Q: The target is the HicB-like antitoxin of toxin-antitoxin system domain-containing protein, from bacteria.

Target sequence: MTYHYTAVIVKCGEWFAGTIKELSGVHTQGKTVEEVKENLKEAISMVIESNLKHFQEIANMMNILKKIWP

Starting minibinder: SILERLYAYLEEEAEPAPLTRDVRLYILEKSREDAERLVEELLEEFKEDIEVLVERRRGERYRLYFRFKSDPDRSVTIDIVKDGPAFIFVQ

In silico complex, binder last:
Amino acid sequence: MTYHYTAVIVKCGEWFAGTIKELSGVHTQGKTVEEVKENLKEAISMVIESNLKHFQEIANMMNILKKIWP
Amino acid sequence: SILERLYAYLEEEAEPAPLTRDVRLYILEKSREDAERLVEELLEEFKEDIEVLVERRRGERYRLYFRFKSDPDRSVTIDIVKDGPAFIFVQ
Repeated sequence: MTYHYTAVIVKCGEWFAGTIKELSGVHTQGKTVEEVKENLKEAISMVIESNLKHFQEIANMMNILKKIWP
Repeated sequence: SILERLYAYLEEEAEPAPLTRDVRLYILEKSREDAERLVEELLEEFKEDIEVLVERRRGERYRLYFRFKSDPDRSVTIDIVKDGPAFIFVQ
């Protein structure tokens, strides 16, 4: 399944700001639109990785609870 | 409120720039050291209510993303690059 993200890129003086509407915490800056697009891809990856780590921690706690509370 | 205090800190340093309906951007034209000091002050001010989700220093770029435990729908992203302003995104 392919995820579709909406990028909003705005010129701020000599810099550009970018954000992904569908994910919290995916924001970046760059000197060109192309740089912002690349930086958004990296930021998406970091946020997804963080979410997966938190999800794995929850799953591990649930496995521990299953062993203690059968 | 946490947002009112956060905005008070940021609006003393910069005016907001609209980015989207849900995201307010503050552009801080400060040295890297001054921007990092502001980050430390924000983390200390809200330390009991902050959950850091991403913190990464890679080369000349620093990125911090955290949310508030008391209101997890609210978050802050800070993006600092060498030779550029610090961007602070409030969502």

All structures and rankings here are computed predictions, with no experiment behind them.

How does the binder fare with I2V+R21E?

A: Neither Ile2, in the first helix, nor Arg21, in a loop, has a steady contact with the target. Even so, the mutant ranks far lower than the start and cannot be placed reliably on the target. The contacts do not explain why.

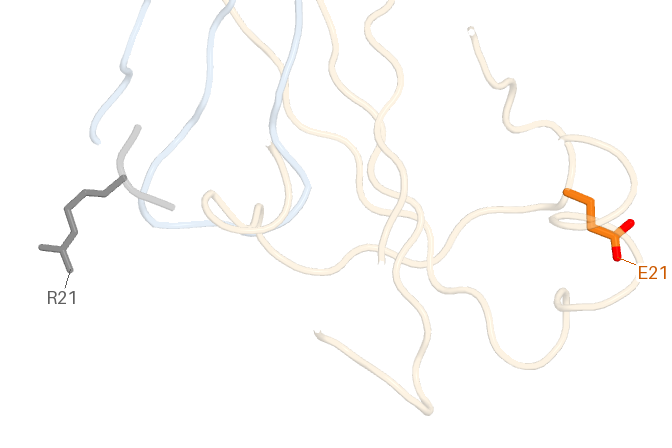
R21E on the starting pose, old side chain gray and new orange, with no target residue (blue in other close-ups) near enough to draw. Dashes in these pictures mark polar contacts in a single prediction; the text follows the consensus of the predictions, so the two can differ.

Q: What about Y65R+R74A+D83E?

A: Binder Tyr65, on strand 3, hydrogen-bonds to the backbone of target Ser24 and rests against Ser24, Gly25 and Val47. Binder Arg74 has no steady partner, and Asp83 only grazes target Trp15. This mutant ranks far lower, with no dependable pose. Losing the tyrosine's packing is a plausible cause, though the three mutations cannot be separated.

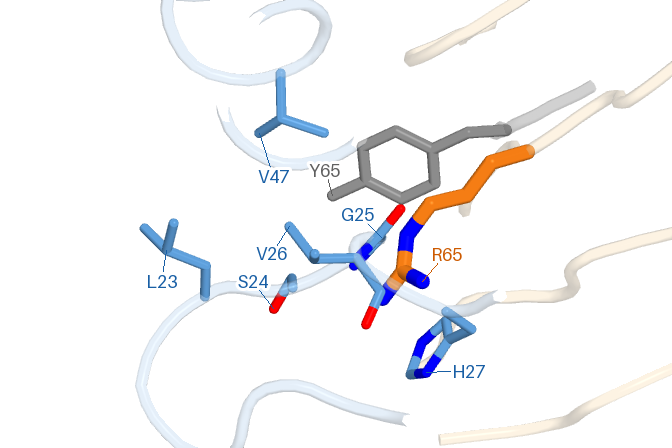
Y65R laid onto the starting pose, near target Ser24, Gly25 and Val47.

Q: And R63F+F89Y?

A: Binder Arg63, on strand 3, hydrogen-bonds to target Thr28 and touches Met46. Binder Phe89, on strand 5, lies against target Ala17, His27 and Thr28. The pair ranks higher and becomes the baseline. Phe63 meets target Ala43, Met46 and Val47, a nonpolar helical patch that probably suits a ring better than a charge. Tyr89 still touches target His27 and Thr28, and adds hydrogen bonds to Gln29 and the Thr28 backbone. Either mutation, or both, could account for the gain.

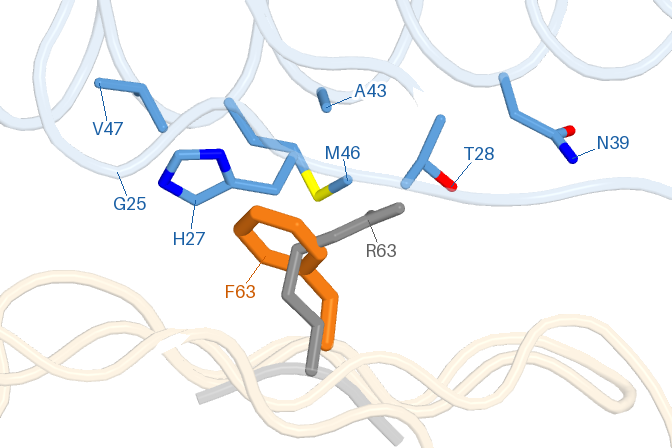
R63F with target Thr28, Ala43, Met46 and Val47.

Q: What does V54M+F87I do?

A: In the new baseline, Val54 on strand 2 touches target Val47, and Phe87 on strand 5 touches target Trp15 and Gln29. The ranking is far lower, and no reliable pose emerges. Methionine may be too long for its site, or isoleucine may be a poor substitute for a flat ring beside the tryptophan.

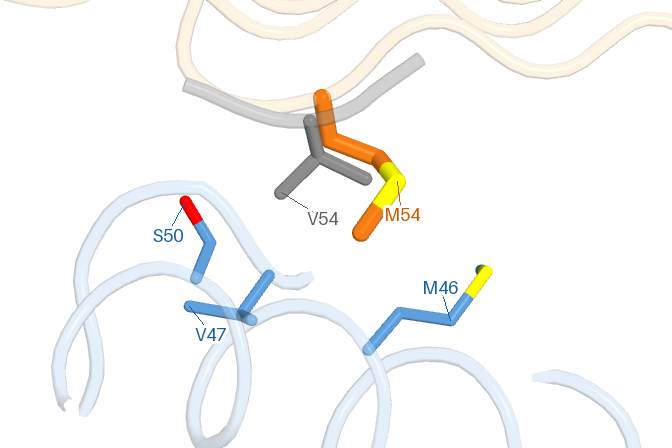
V54M beside target Met46, Val47 and Ser50.

Q: How does Y65H+D79N compare?

A: Binder Tyr65 sits against target Ser24 and Gly25, while Asp79, on binder strand 4, hydrogen-bonds to target Thr28 and Gln29. The mutant ranks about level, so the baseline stays. His65 touches only target Gly25, and Asn79 bonds to target Gln29 and the His27 backbone. Both mutations may be neutral, or a loss at one may offset a gain at the other.

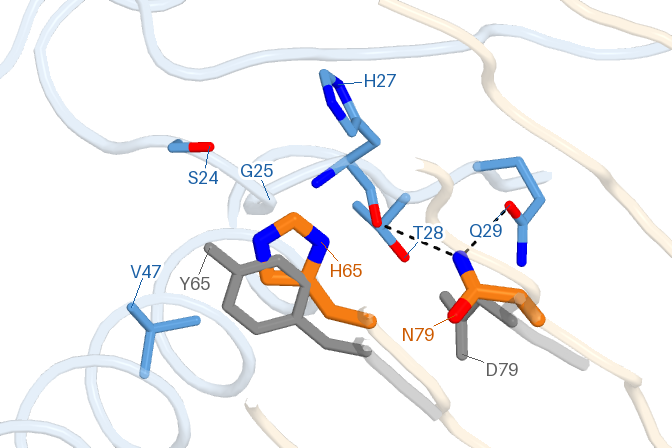
Y65H+D79N with target Ser24, Gly25, His27, Thr28 and Gln29.

Q: What happens with R56Y+P85Y?

A: Binder Arg56, on strand 2, leans on target Met46 and forms a salt bridge with Glu49. Pro85, in a binder loop, rests on target Trp15. This one ranks lower. The tyrosines keep the Met46 and Trp15 contacts, but the salt bridge is gone, which may be the cost.

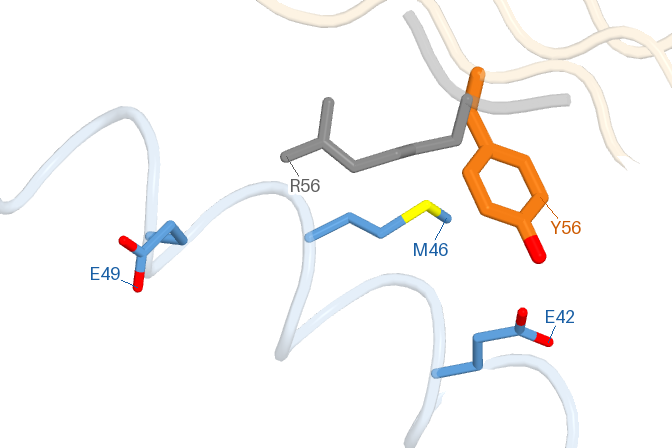
R56Y near target Glu42, Met46 and Glu49.

Q: And with Y65Q+F87L?

A: The binder's Tyr65 ring covers target Ser24 and Gly25, and its Phe87 ring meets target Trp15 and Gln29. Replacing both ranks far lower and leaves the binder's placement uncertain. Removing two broad aromatic surfaces probably sacrifices too much packing.

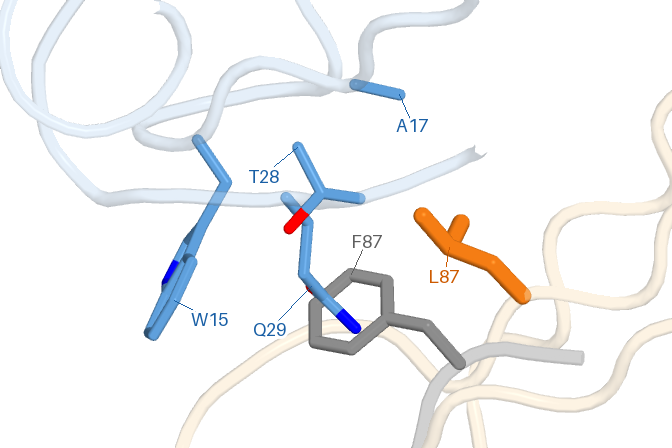
F87L with target Trp15, Ala17, Thr28 and Gln29.

Q: What about L25T alone?

A: Leu25, on binder strand 1, touches target Cys12. The mutant ranks higher and is the new baseline. Thr25 has no steady target contact, so the reason is not obvious. Elsewhere, binder Val54 and Arg56 now reach target Ser50, and binder Arg58 reaches target Met46, suggesting that the binder settles differently against the target helix.

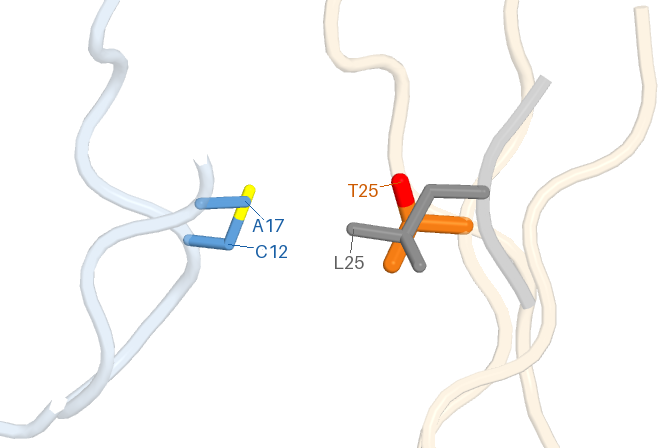
L25T near target Cys12 and Ala17.

Q: Where does R21E+V54I+Y65R land?

A: Binder Arg21 has no steady partner, Val54 touches target Val47 and Ser50, and binder Tyr65 lies on target Ser24 and Gly25. It ranks lower than the baseline. Ile54 keeps the same partners, and Glu21 gains none. Arg65 hydrogen-bonds to target Ser24 but packs only against Gly25, and binder Glu29 ends up near target Glu14. Reduced packing and repulsion between those like charges could both contribute.

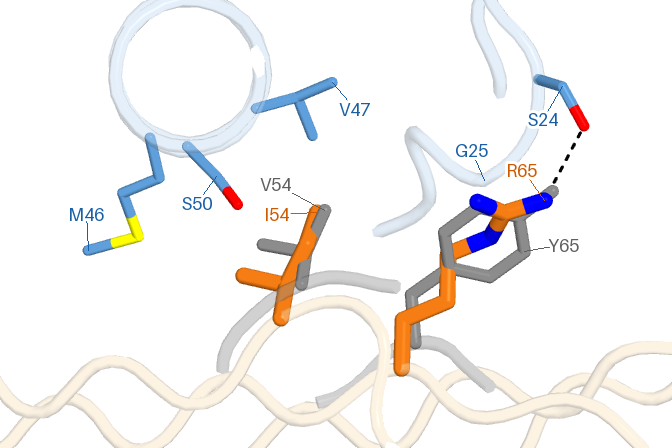
V54I+Y65R with target Ser24, Gly25, Val47 and Ser50.

Q: How about T20R+Y65I+D79Q?

A: Thr20, in a binder loop, just brushes target Val8 and Thr19. Binder Tyr65 covers target Ser24 and Gly25, and binder Asp79 bonds to target Thr28 and Gln29. The combination ranks far lower. Arg20 lies against target Thr19 and Gln79 adds a bond to the target's His27 backbone, but Ile65 reaches only target Gly25. Binder Val54, Arg56 and Arg61 also lose contacts with the target helix, so the new shapes may disturb the wider fit.

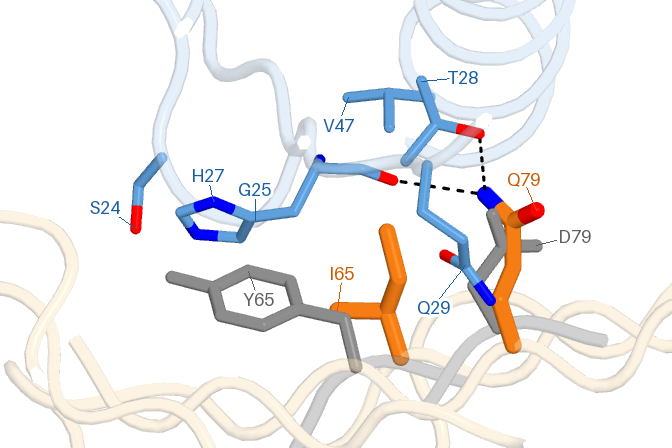
Y65I+D79Q with target Ser24, Gly25, His27, Thr28 and Gln29.

Q: What does V81S do?

A: Val81, in a binder loop, rests against target Asn39. Serine there ranks lower. It only skims target Gln29, and nearby binder Asp79 stops packing against target Thr28. As this is a single mutation, it suggests that valine's nonpolar bulk helps seat the loop.

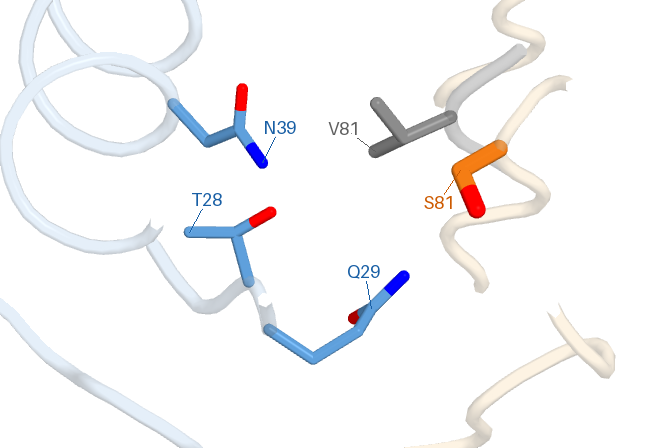
V81S near target Thr28, Gln29 and Asn39.

Q: And I27F+R58Y+P85V?

A: Binder Ile27, on strand 1, grazes target Trp15, which binder Pro85 also contacts. Arg58, on binder strand 2, touches target Met46 and forms a salt bridge with Glu49. The result ranks lower. Phe27 and Val85 behave much like their predecessors, while Tyr58 hydrogen-bonds to target Glu42 and keeps Met46. Binder Arg56 takes over the salt bridge, so lost packing on target Ser50 and Val47 may matter as much as the missing charge.

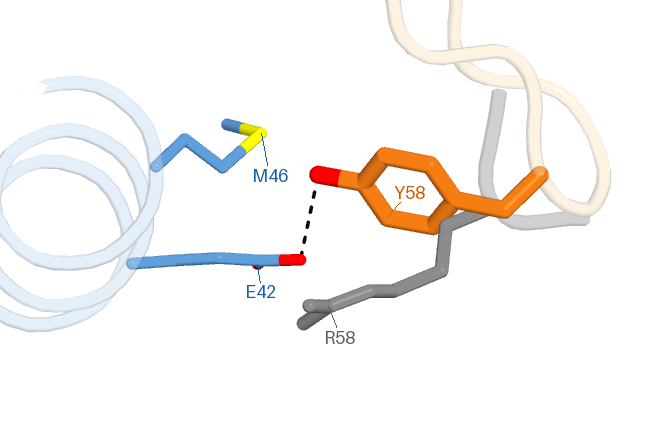
R58Y beside target Glu42 and Met46, with the old binder laid onto the new pose.

Q: How does L19F+T25L+D79N fare?

A: Leu19, in a binder loop, lies on target Val10, Ala17 and Gly18. Binder Thr25 has no steady contact, and Asp79 bonds to target Thr28 and Gln29. This mutant ranks higher and becomes the baseline, undoing L25T along the way. Phe19 extends its packing to target Thr19, and the restored Leu25 lightly touches target Cys12 and Ala17. Asn79 keeps the aspartate's bonds and adds one to the target's His27 backbone, plausibly because an amide can donate a hydrogen bond where a carboxylate cannot. The larger ring and the amide may both help, but neither is isolated.

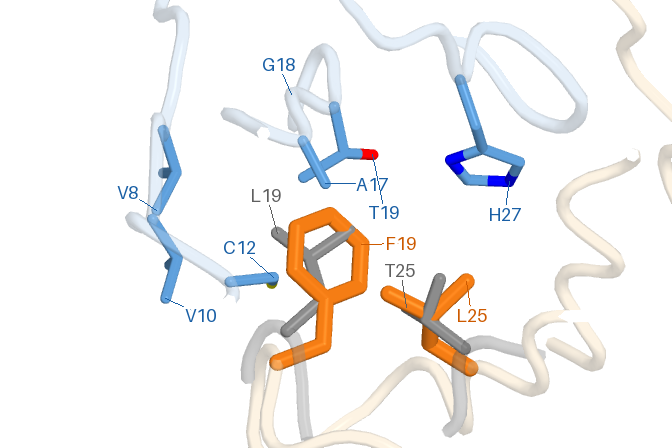
L19F+T25L with target Val10, Cys12, Ala17, Gly18 and Thr19.

Q: What comes of F19P+Y65R+Y89F?

A: Binder Phe19 spans target Val10 and Ala17 through Thr19, binder Tyr65 meets target Ser24, Gly25 and Val47, and binder Tyr89 bonds to target Thr28 and Gln29. Together the mutations rank far lower. Pro19 loses target Gly18, Arg65 loses target Val47, and Phe89 lacks the hydroxyl for either hydrogen bond. These losses across the interface probably add up.

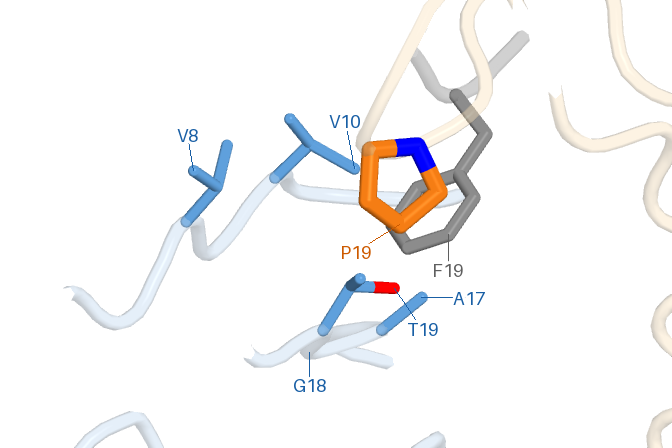
F19P near target Val10, Ala17, Gly18 and Thr19.

Q: What about F87L+Y89T?

A: These neighbours on binder strand 5 cover target Trp15, His27, Thr28 and Gln29. The mutant ranks far lower. Leu87 touches target Thr28 and Gln29 but misses Trp15, while Thr89 retains only target His27. Binder Asn79 also loses its bond to target Thr28. The smaller side chains seem unable to span this face of the target's sheet.

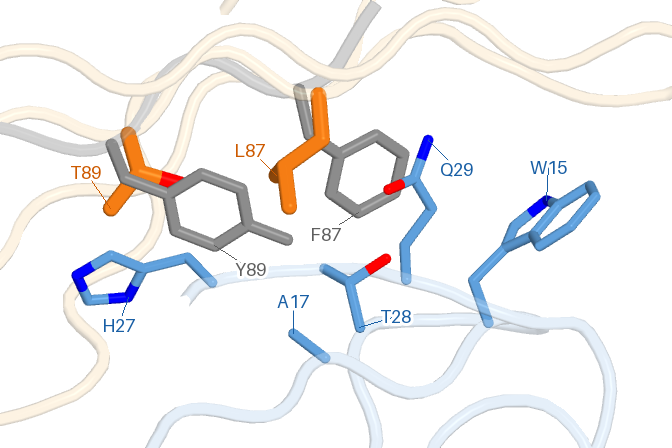
F87L+Y89T with target Trp15, His27, Thr28 and Gln29.

Q: And E12R+F19P+N79D?

A: Glu12, in the binder's first helix, has no steady target contact. Phe19 covers the patch around target Val10 and Ala17, and binder Asn79 bonds to target His27, Thr28 and Gln29. The ranking is lower, and the baseline holds. Neither Arg12 nor Pro19 makes steady contact, and Asp79 gives up the bond to the target's His27 backbone while adding one to Gln29. The lost loop packing is a likely contributor.

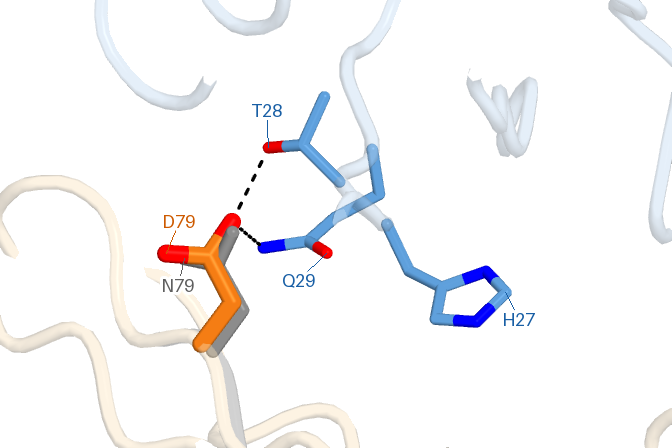
N79D beside target His27, Thr28 and Gln29.

Q: Which design ranks highest overall?

A: The one carrying L19F+R63F+D79N+F89Y relative to the start. It ranks far higher than the starting design, and its interface is predicted with confidence.

Its sequence: SILERLYAYLEEEAEPAPFTRDVRLYILEKSREDAERLVEELLEEFKEDIEVLVERRRGERYFLYFRFKSDPDRSVTINIVKDGPAFIYVQ

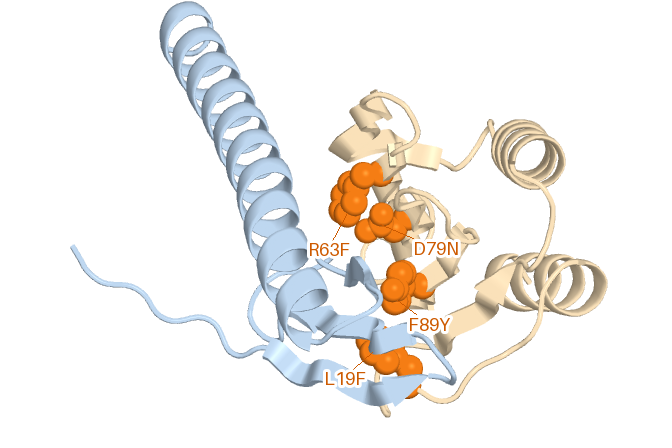
The final complex, target pale blue and binder pale orange, with side chains that differ from the start as orange spheres.

Q: So what does this target want from a binder?

A: The predictions favor aromatic side chains spread across the interface. Binder Phe19 covers target Val10 and Ala17 through Thr19, and binder Phe63 meets the helical patch of target Ala43, Met46 and Val47. Binder Tyr65 lies over target Ser24 and Gly25, binder Phe87 against target Trp15, and binder Tyr89 along target His27 through Gln29, with both tyrosines adding hydrogen bonds.

Around those rings, they favor asparagine at binder position 79 to bond along that same target strand, valine at 54 and 81 for compact packing, and arginines at 56, 58 and 61 facing target Glu42 and Glu49.

They disfavor mutants that remove the rings at binder positions 65, 87 or 89, swap Arg56 or Arg58 for tyrosine, or put proline at 19 or serine at 81. Of those warnings, only the serine rests on a single mutation, so the others are inferences from mutations made together.